Scientist: The target is a DUF3887 domain-containing protein from Pedobacter: MKRIIVVGLLSFISLTSFGQDKKVDELLNRWRDCFNKQDYKSAYELYTLGYKQKVSEGVVTKQMKEVYNMMGKLKSIKFVSYKDYVYKYTFYSKANHIEGDVSIVVSKDYQLGYLSFDSIGGTDDPPPIAN

The starting nanobody, numbered sequentially along its chain, is: QVQLQESGGGLVQAGGSLRLSCAASGNITRSLFMGWYRQAPGKEREFVAGIFRRGTRYADSVKGRFTISRDNAKNTVYLQMNSLKPEDTAVYYCAAVRFSPPSTYWGQGTQVTVSS

A model of the two together, with the target as the first chain:
């Protein structure tokens, strides 16, 4: 008596929340990988042309280095929400048990128009729209 | 614009304590952390302590002696400095570090002098 065993393909089902975009997750993960390797040139190349016209590579590199010295490597970045064109994530550092928010704005071709760490501060101007 | 004002510096004997305050005023922008840096004569400014939404970080030279805290209602960050040593003598600066646009807001500094 032959039993037919249906071997289903084991697919990794990615559970996403409302407003979560897998390509935005991947973009931020690429940025994190560059940050963790201290490859600030490659991180800068993830940004839009509009951003690069306003902020030089040298300025971004200096700030990323200062932040890396402060937080160390980022362990994980978890999606929280998409609201009013802004993607929000929670970050967690590996060495220092620091937790905070990352807010990003992403262009239609999945480049960074804005990335900020939000921990202390008031309600200021909204982030710029990616161009 | 954010303005940061330090207070609480002074002269203290080794083994003594001081409490620094940093009051933030004006329209606070998005900041990764607020913290304290110090600069001794002839040395570069160095990190002392930082406070994030969750978690704190300390320079190795001050761990166990200094404690950073925050009062959100007063928009104020504190540095409690215990077991002070002569090598802690410096101008202490409050900072609010913002990632985007990249910028750091600095206070004017407060002198801490630890005599032996």
């Amino acid at each position: 008596m032959k039993r037919i065993i249906v071997v289903g393909l084991l697919s990794f089902i990615s559970l996403t929340s409302f407003g979560q975009d897998k390509k935005v997750d991947e973009l931020l993960n690429r940025w994190r990988d560059c940050f963790n390797k201290q490859d600030y040139k490659s991180a800068y190349e993830l940004y839009t042309l509009g951003y690069k016209q306003k902020v030089s590579e040298g300025v971004v590199t200096k700030q990323m280095k200062e932040v890396y010295n402060m937080m160390g490597k980022l362990k994980s970045i978890k999606f929280v929400s998409y609201k009013d064109y802004v993607y929000k994530y929670t970050f967690y550092s590996k060495a220092n048990h620091i937790e905070g928010d990352v807010s990003i704005v992403v262009s239609k071709d999945y480049q960074l128009g804005y990335l900020s760490f939000d921990s202390i501060g008031g309600t200021d101007d909204p982030p710029p729209i990616a161009n | 614009q954010v303005q940061l004002q330090e207070s609480g510096g002074g002269l203290v004997q080794a083994g003594g304590s001081l409490r620094l305050s940093c009051a933030a005023s004006g329209n606070i922008t998005r900041s990764l952390f607020m913290g304290w840096y110090r600069q001794a004569p002839g040395k570069e400014r160095e990190f002392v302590a930082g406070i994030f939404r969750r978690g704190t970080r300390y320079a190795d030279s001050v761990k166990g002696r200094f404690t950073i805290s925050r009062d959100n209602a007063k928009n104020t960050v504190y540095l409690q400095m215990n077991s002070l040593k002569p090598e802690d003598t410096a101008v202490y600066y409050c900072a609010a570090v913002r990632f985007s646009p990249p910028s750091t807001y600095w206070g004017q500094g407060t002198q801490v002098t630890v005599s032996s």

All structures and binding effects here are evaluated by computer rather than measured.

Does F99Q with P102Y give the target a stronger partner than the parent sequence, meaning the best design so far?

Colleague: No, a weaker one is predicted, so the parent stays. In the binder's CDR3, F99 nestles among the target's W31, Q63, M64, V67 and L115 through F117, while P102 rests against target V55, V59 and Q63. The mutant cannot be placed reliably. Polar glutamine may suit that largely hydrophobic pocket poorly, but losing the rigid proline could also matter.

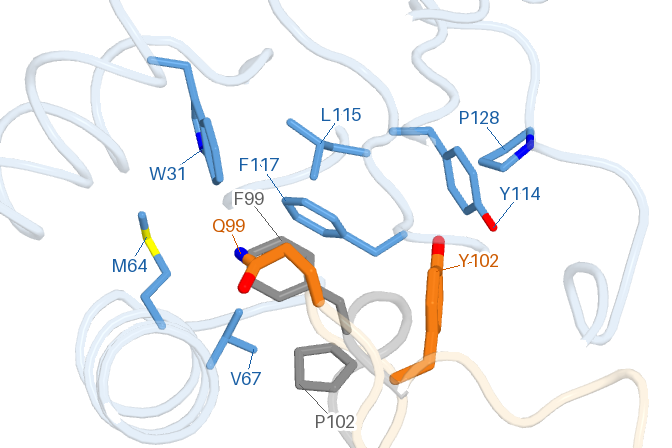
F99Q and P102Y near target W31, M64, V67, L115 and F117, with old side chains gray, new ones orange and target residues blue. Only one of the repeated predictions is pictured each time, with dashes for its possible hydrogen bonds; the description keeps to bonds found in a majority of the models.

Scientist: Is R57L with F99V a favourable change?

Colleague: No, it is predicted to be very unfavourable, and the pose is uncertain. The parent's R57, in CDR2, hydrogen-bonds to the backbone of target N69 and M70, which a leucine side chain cannot do. Valine is hydrophobic, but perhaps too short to fill F99's pocket.

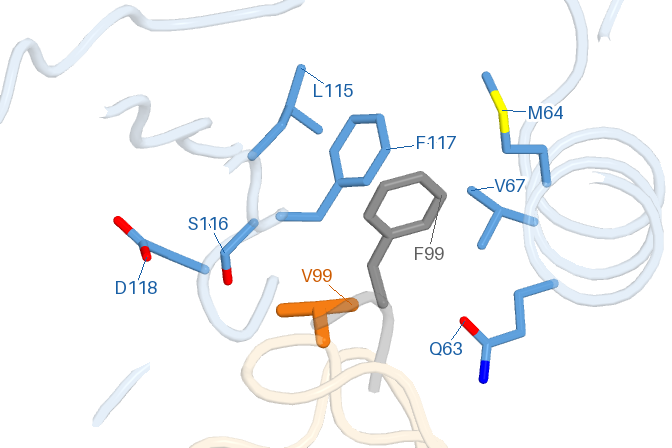
F99V with target Q63, M64, V67, L115 and F117.

Scientist: What would you expect from I51L with P102I?

Colleague: Probably much weaker binding, with no dependable pose. The binder's I51 only grazes target I120, so contacts say little about that substitution. Replacing P102 frees the CDR3 backbone and might disturb its fit against target V55 and V59.

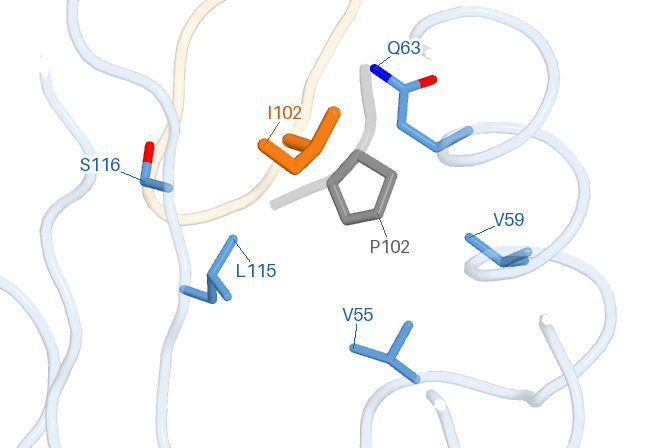
P102I, laid onto the parent's pose, with target V55, V59 and Q63.

Scientist: Does R30Y with R54I bring about stronger binding?

Colleague: No, predicted binding weakens, and the mutant has no clear position. R30 in the binder's CDR1 forms a salt bridge with target D118, and R54 in CDR2 forms one with target E99. Neither replacement is charged, so losing that complementarity is a plausible cause.

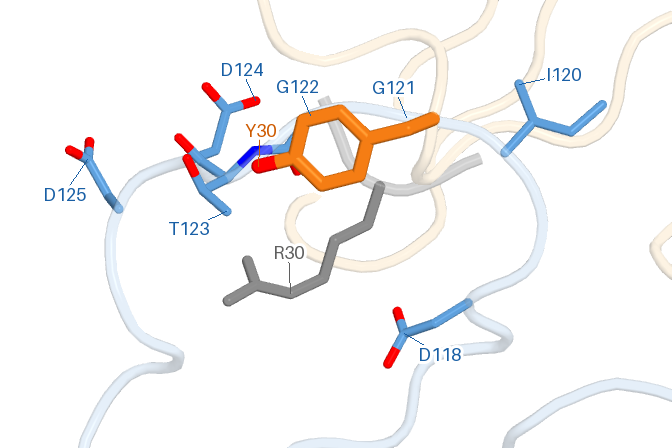
R30Y, laid onto the parent's pose, with target D118 and I120 through D125.

Scientist: Good or bad for binding: R57N?

Colleague: Very good, by prediction, and it becomes the parent sequence. Asparagine keeps the hydrogen bond to the target's M70 backbone and the contact with N96, giving up the bond to N69. Elsewhere, binder T29 gains backbone hydrogen bonds with target S119 and G121, while binder R53 loses its salt bridge to target D101. A shorter polar side chain may let the loops settle better.

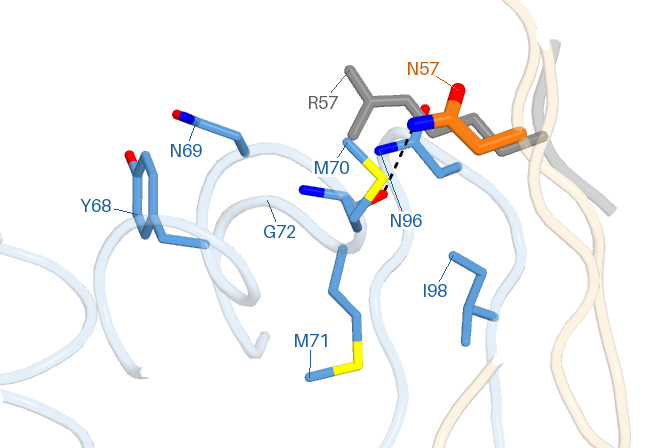
R57N with target N69, M70, N96 and I98.

Scientist: Does S31G with G50L make a stronger partner than this new parent?

Colleague: No, a far weaker one in the model. Leucine at binder position 50, in CDR2, reaches target M70. However, CDR1 position 31 loses its backbone hydrogen bond with target I120, and binder T29 loses its bonds to target S119 and G121. The added hydrophobic contact apparently does not make up for loosening CDR1.

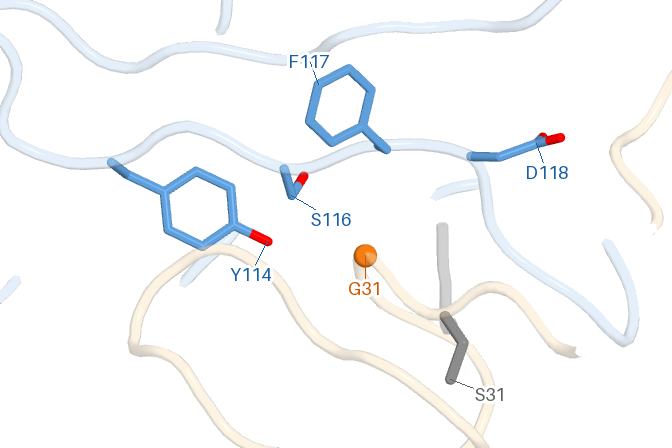
S31G, with the old binder laid onto the new pose, beside target Y114, S116, F117 and D118.

Scientist: Is F33Y with V97K favourable?

Colleague: No, the prediction is strongly unfavourable, without a trustworthy pose. The binder's F33, in CDR1, lies against target M70, and its V97, in CDR3, brushes target Q63 and E66. A hydroxyl or a long charged side chain could be hard to accommodate there, even with acidic E66 nearby.

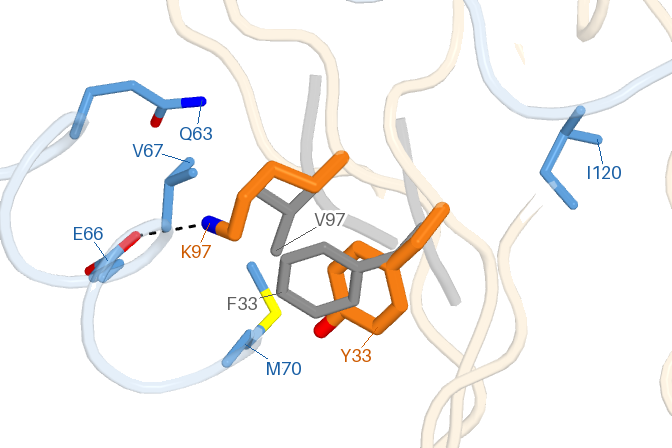
V97K and F33Y with target Q63, E66, V67 and M70.

Scientist: What should F52Y with P102L do to binding?

Colleague: Probably weaken it greatly, and the mutant's placement is unresolved. F52, in the binder's CDR2, sits on target M70, M71 and I98, a greasy surface that may not welcome a hydroxyl. This is also another loss involving P102, though always alongside a second substitution.

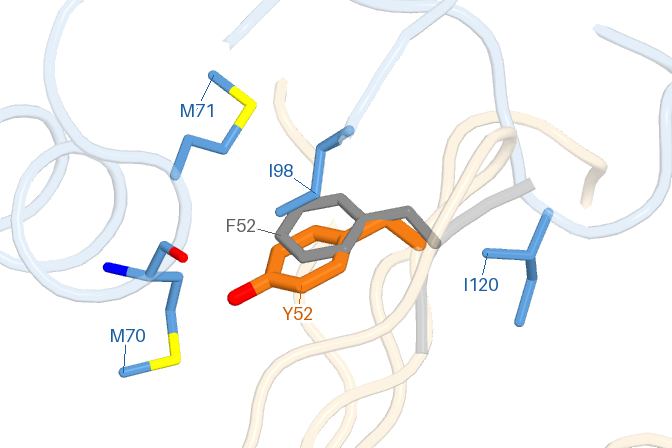
F52Y, laid onto the parent's pose, with target M70, M71, I98 and I120.

Scientist: Does S31G with R53G strengthen binding?

Colleague: Yes, stronger binding is predicted, and both substitutions are carried forward. The pose shifts. The binder's R53, in CDR2, lies along target S119, I120 and G122, whereas glycine hardly reaches S119. Binder position 31 trades its backbone bond with target I120 for one to D118, and binder R30 takes over from T29 in bonding to target S119. Removing side chains may let CDR1 lie differently along this stretch. Since S31G also appears in a losing mutant, its value may depend on its company.

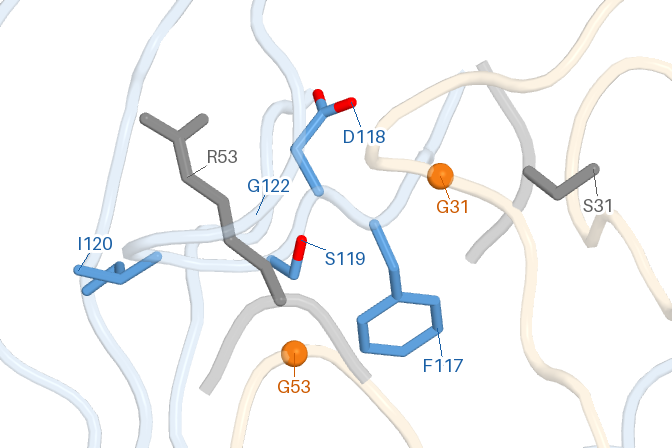
R53G and S31G with target D118, S119, I120 and G122.

Scientist: Good or bad: T29L with P101N?

Colleague: Very bad, in the prediction. Binder position 29 makes no lasting contact before or after, and P101, in CDR3, only skims target Y114. Yet the binder's R30 and G31 lose their backbone bonds to target S119 and D118. Direct contacts don't explain this; altered loop shape might.

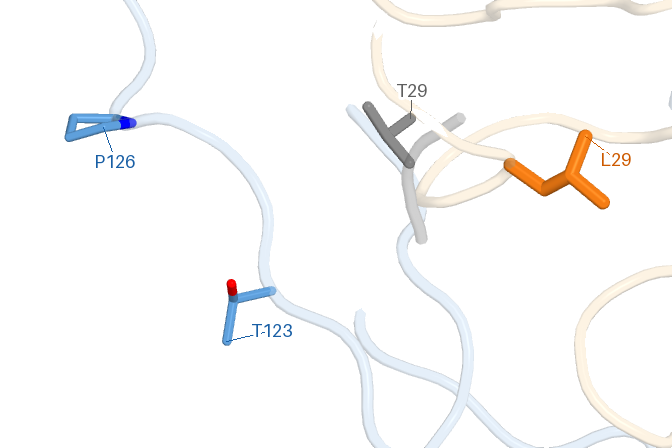
T29L with target T123 and P126.

Scientist: Does F52P with P101R give the target a stronger partner?

Colleague: No, a much weaker one is expected. In the current pose, binder F52 touches target F91, I98 and F117 through S119. Proline instead meets target M70, M71 and I98, and the new arginine finds no steady partner. The same CDR1 backbone bonds vanish, suggesting that F52, P101 or both help hold this arrangement.

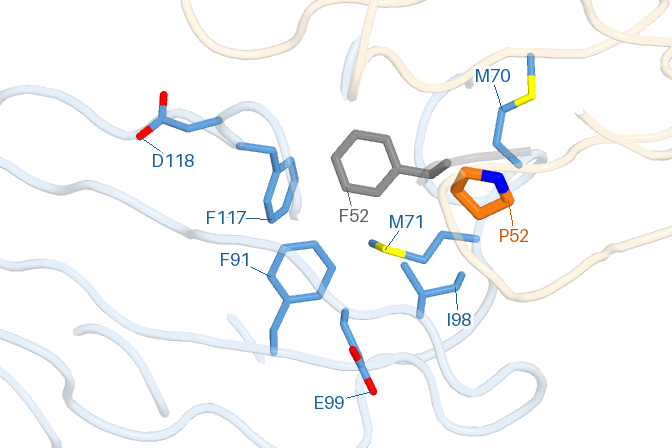
F52P with target M70, M71, F91, I98 and F117.

Scientist: Is F52H alone a favourable change?

Colleague: No, it is modelled as unfavourable. Histidine retains only a glancing contact with target D118, and binder R30 loses its backbone bonds to target S119. This isolates position 52: a smaller, more polar ring seems unable to replace phenylalanine against target F91, I98 and F117.

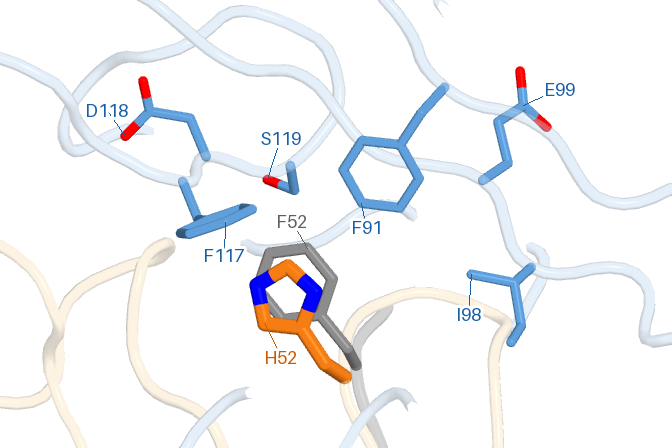
F52H with target F91, I98, F117, D118 and S119.

Scientist: What do you expect of V97T with S103D, both in CDR3?

Colleague: Probably weaker binding. Threonine turns valine's contact with target E66 into a hydrogen bond, and aspartate keeps serine's backbone bond to target Q63. But binder G31 loses its bond to target D118. The local contacts don't explain the decline, although an acid near target E66 could be unwelcome.

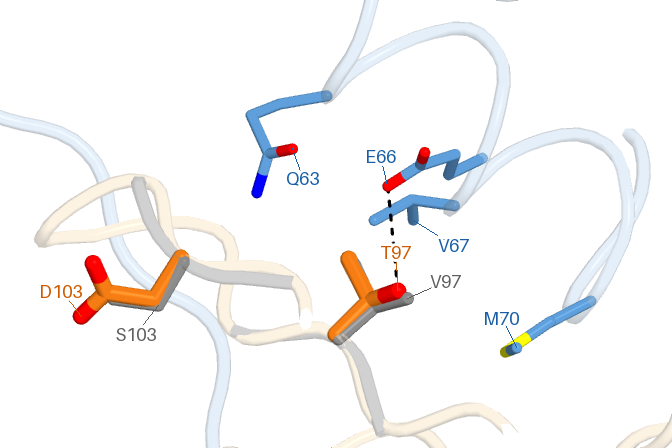
V97T and S103D with target Q63, E66, V67 and M70.

Scientist: Does F33Y with R54F make binding stronger?

Colleague: No, computed binding weakens sharply, and no pose is convincing. Binder F33 now lies among target V67, M70, M71 and F117, where a hydroxyl may be costly to bury. R54F also removes the charge that pairs with target E99. Either could be responsible.

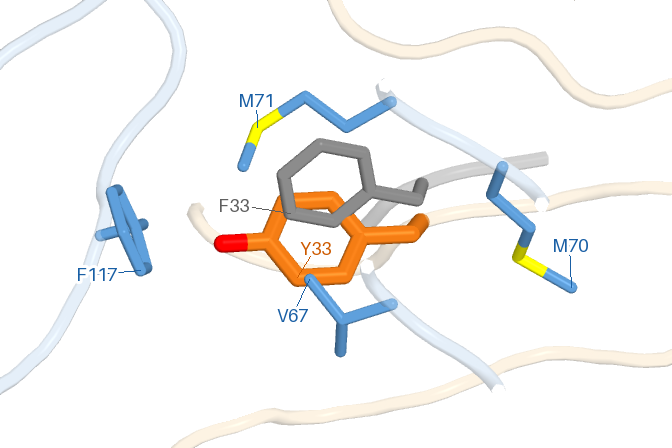
F33Y with target V67, M70, M71 and F117.

Scientist: Good or bad: G50L with G55S?

Colleague: Good, as predicted, and this becomes the parent. Both CDR2 glycines make only faint contact. Leucine now reaches target M70, M71 and I98, while serine touches target I98 and hydrogen-bonds to the E99 backbone. Binder R54 also gains a backbone bond with target I120. The pair seems to fill spare room, though neither can take the credit alone. G50L loses in the earlier pairing, so the shifted pose or S55 may be what lets it fit.

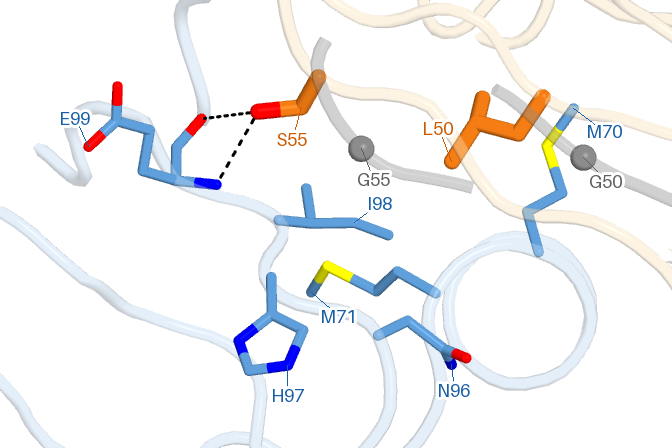
G55S and G50L with target M70, M71, I98 and E99.

Scientist: Does G31L make a stronger partner?

Colleague: No, a far weaker one by prediction. The binder's G31 bonds to target D118 through its backbone, while leucine holds no steady contact. The pose shifts, and binder R30 leaves target D118 and S119 for D125 and P127. This arrangement probably needs glycine's small size or backbone flexibility.

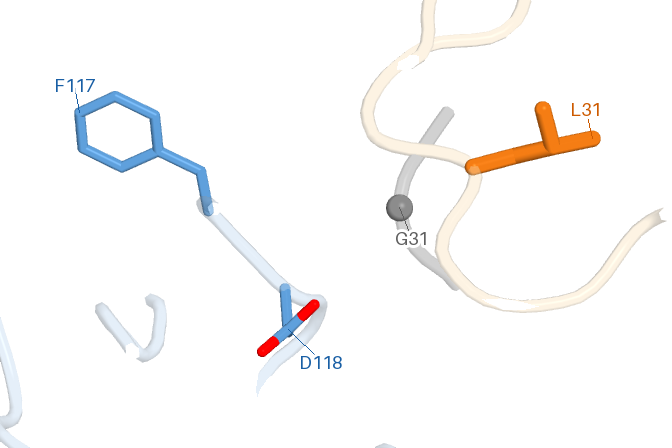
G31L with target F117 and D118.

Scientist: Is F99A with T104N favourable?

Colleague: No, it is predicted to be highly unfavourable, so the parent stays. Of F99's pocket on the target, alanine reaches only F117. T104, also in the binder's CDR3, hydrogen-bonds to target K62, Q63 and E66, while asparagine keeps only Q63. Both the emptied pocket and the thinner polar network probably contribute.

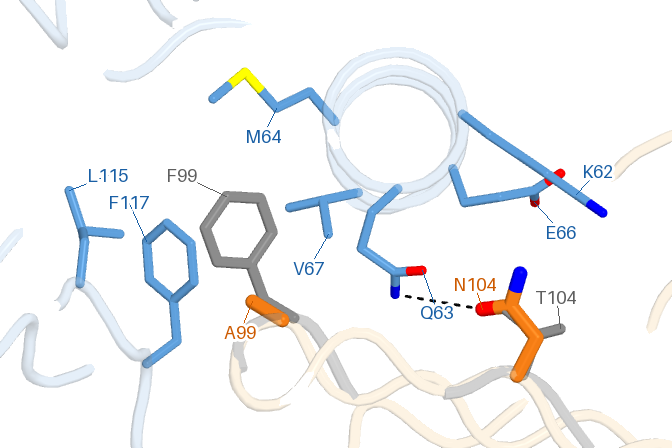
F99A and T104N with target K62, Q63, M64, E66, V67 and F117.

Scientist: Which design comes out best overall?

Colleague: The one carrying S31G, G50L, R53G, G55S and R57N. It is predicted to bind far better than the start, with a confidently modelled interface: QVQLQESGGGLVQAGGSLRLSCAASGNITRGLFMGWYRQAPGKEREFVALIFGRSTNYADSVKGRFTISRDNAKNTVYLQMNSLKPEDTAVYYCAAVRFSPPSTYWGQGTQVTVSS

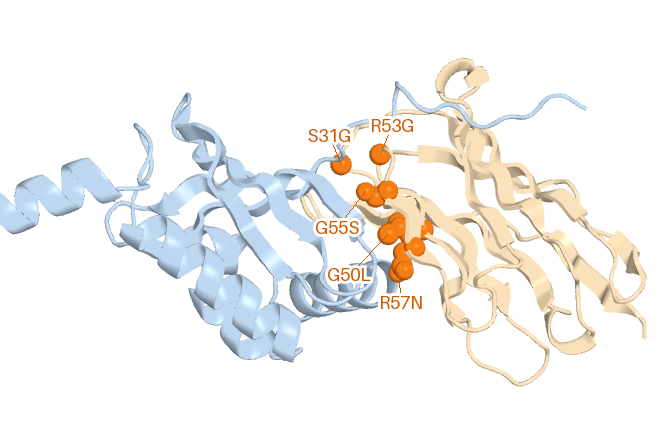
The whole final complex, with the target pale blue, the binder pale orange and side chains that differ from the start as orange spheres.

Scientist: So what does this target want from a binder?

Colleague: The predictions favour hydrophobic side chains in two areas. Binder F99 fills the pocket around target W31, M64, V67 and L115, with P102 against V59 nearby. Binder F33, L50 and F52 together cover target M70, M71, F91, I98 and F117.

Around these, they favour well-placed polar contacts: binder N57 with target M70 and N96, binder R54 and S55 with target E99, and binder T104 with target K62, Q63 and E66. Glycines at binder positions 31 and 53 accompany the pose in which CDR1 bonds through its backbone to target D118 and S119, bonds that many weaker mutants lose.

They argue against bulk at binder position 31, smaller or more polar replacements for the phenylalanines, stripping the charge from R30 or R54, and replacing the CDR3 prolines. Only R57N, F52H and G31L are tested alone, so the other preferences rest on paired substitutions and are less certain.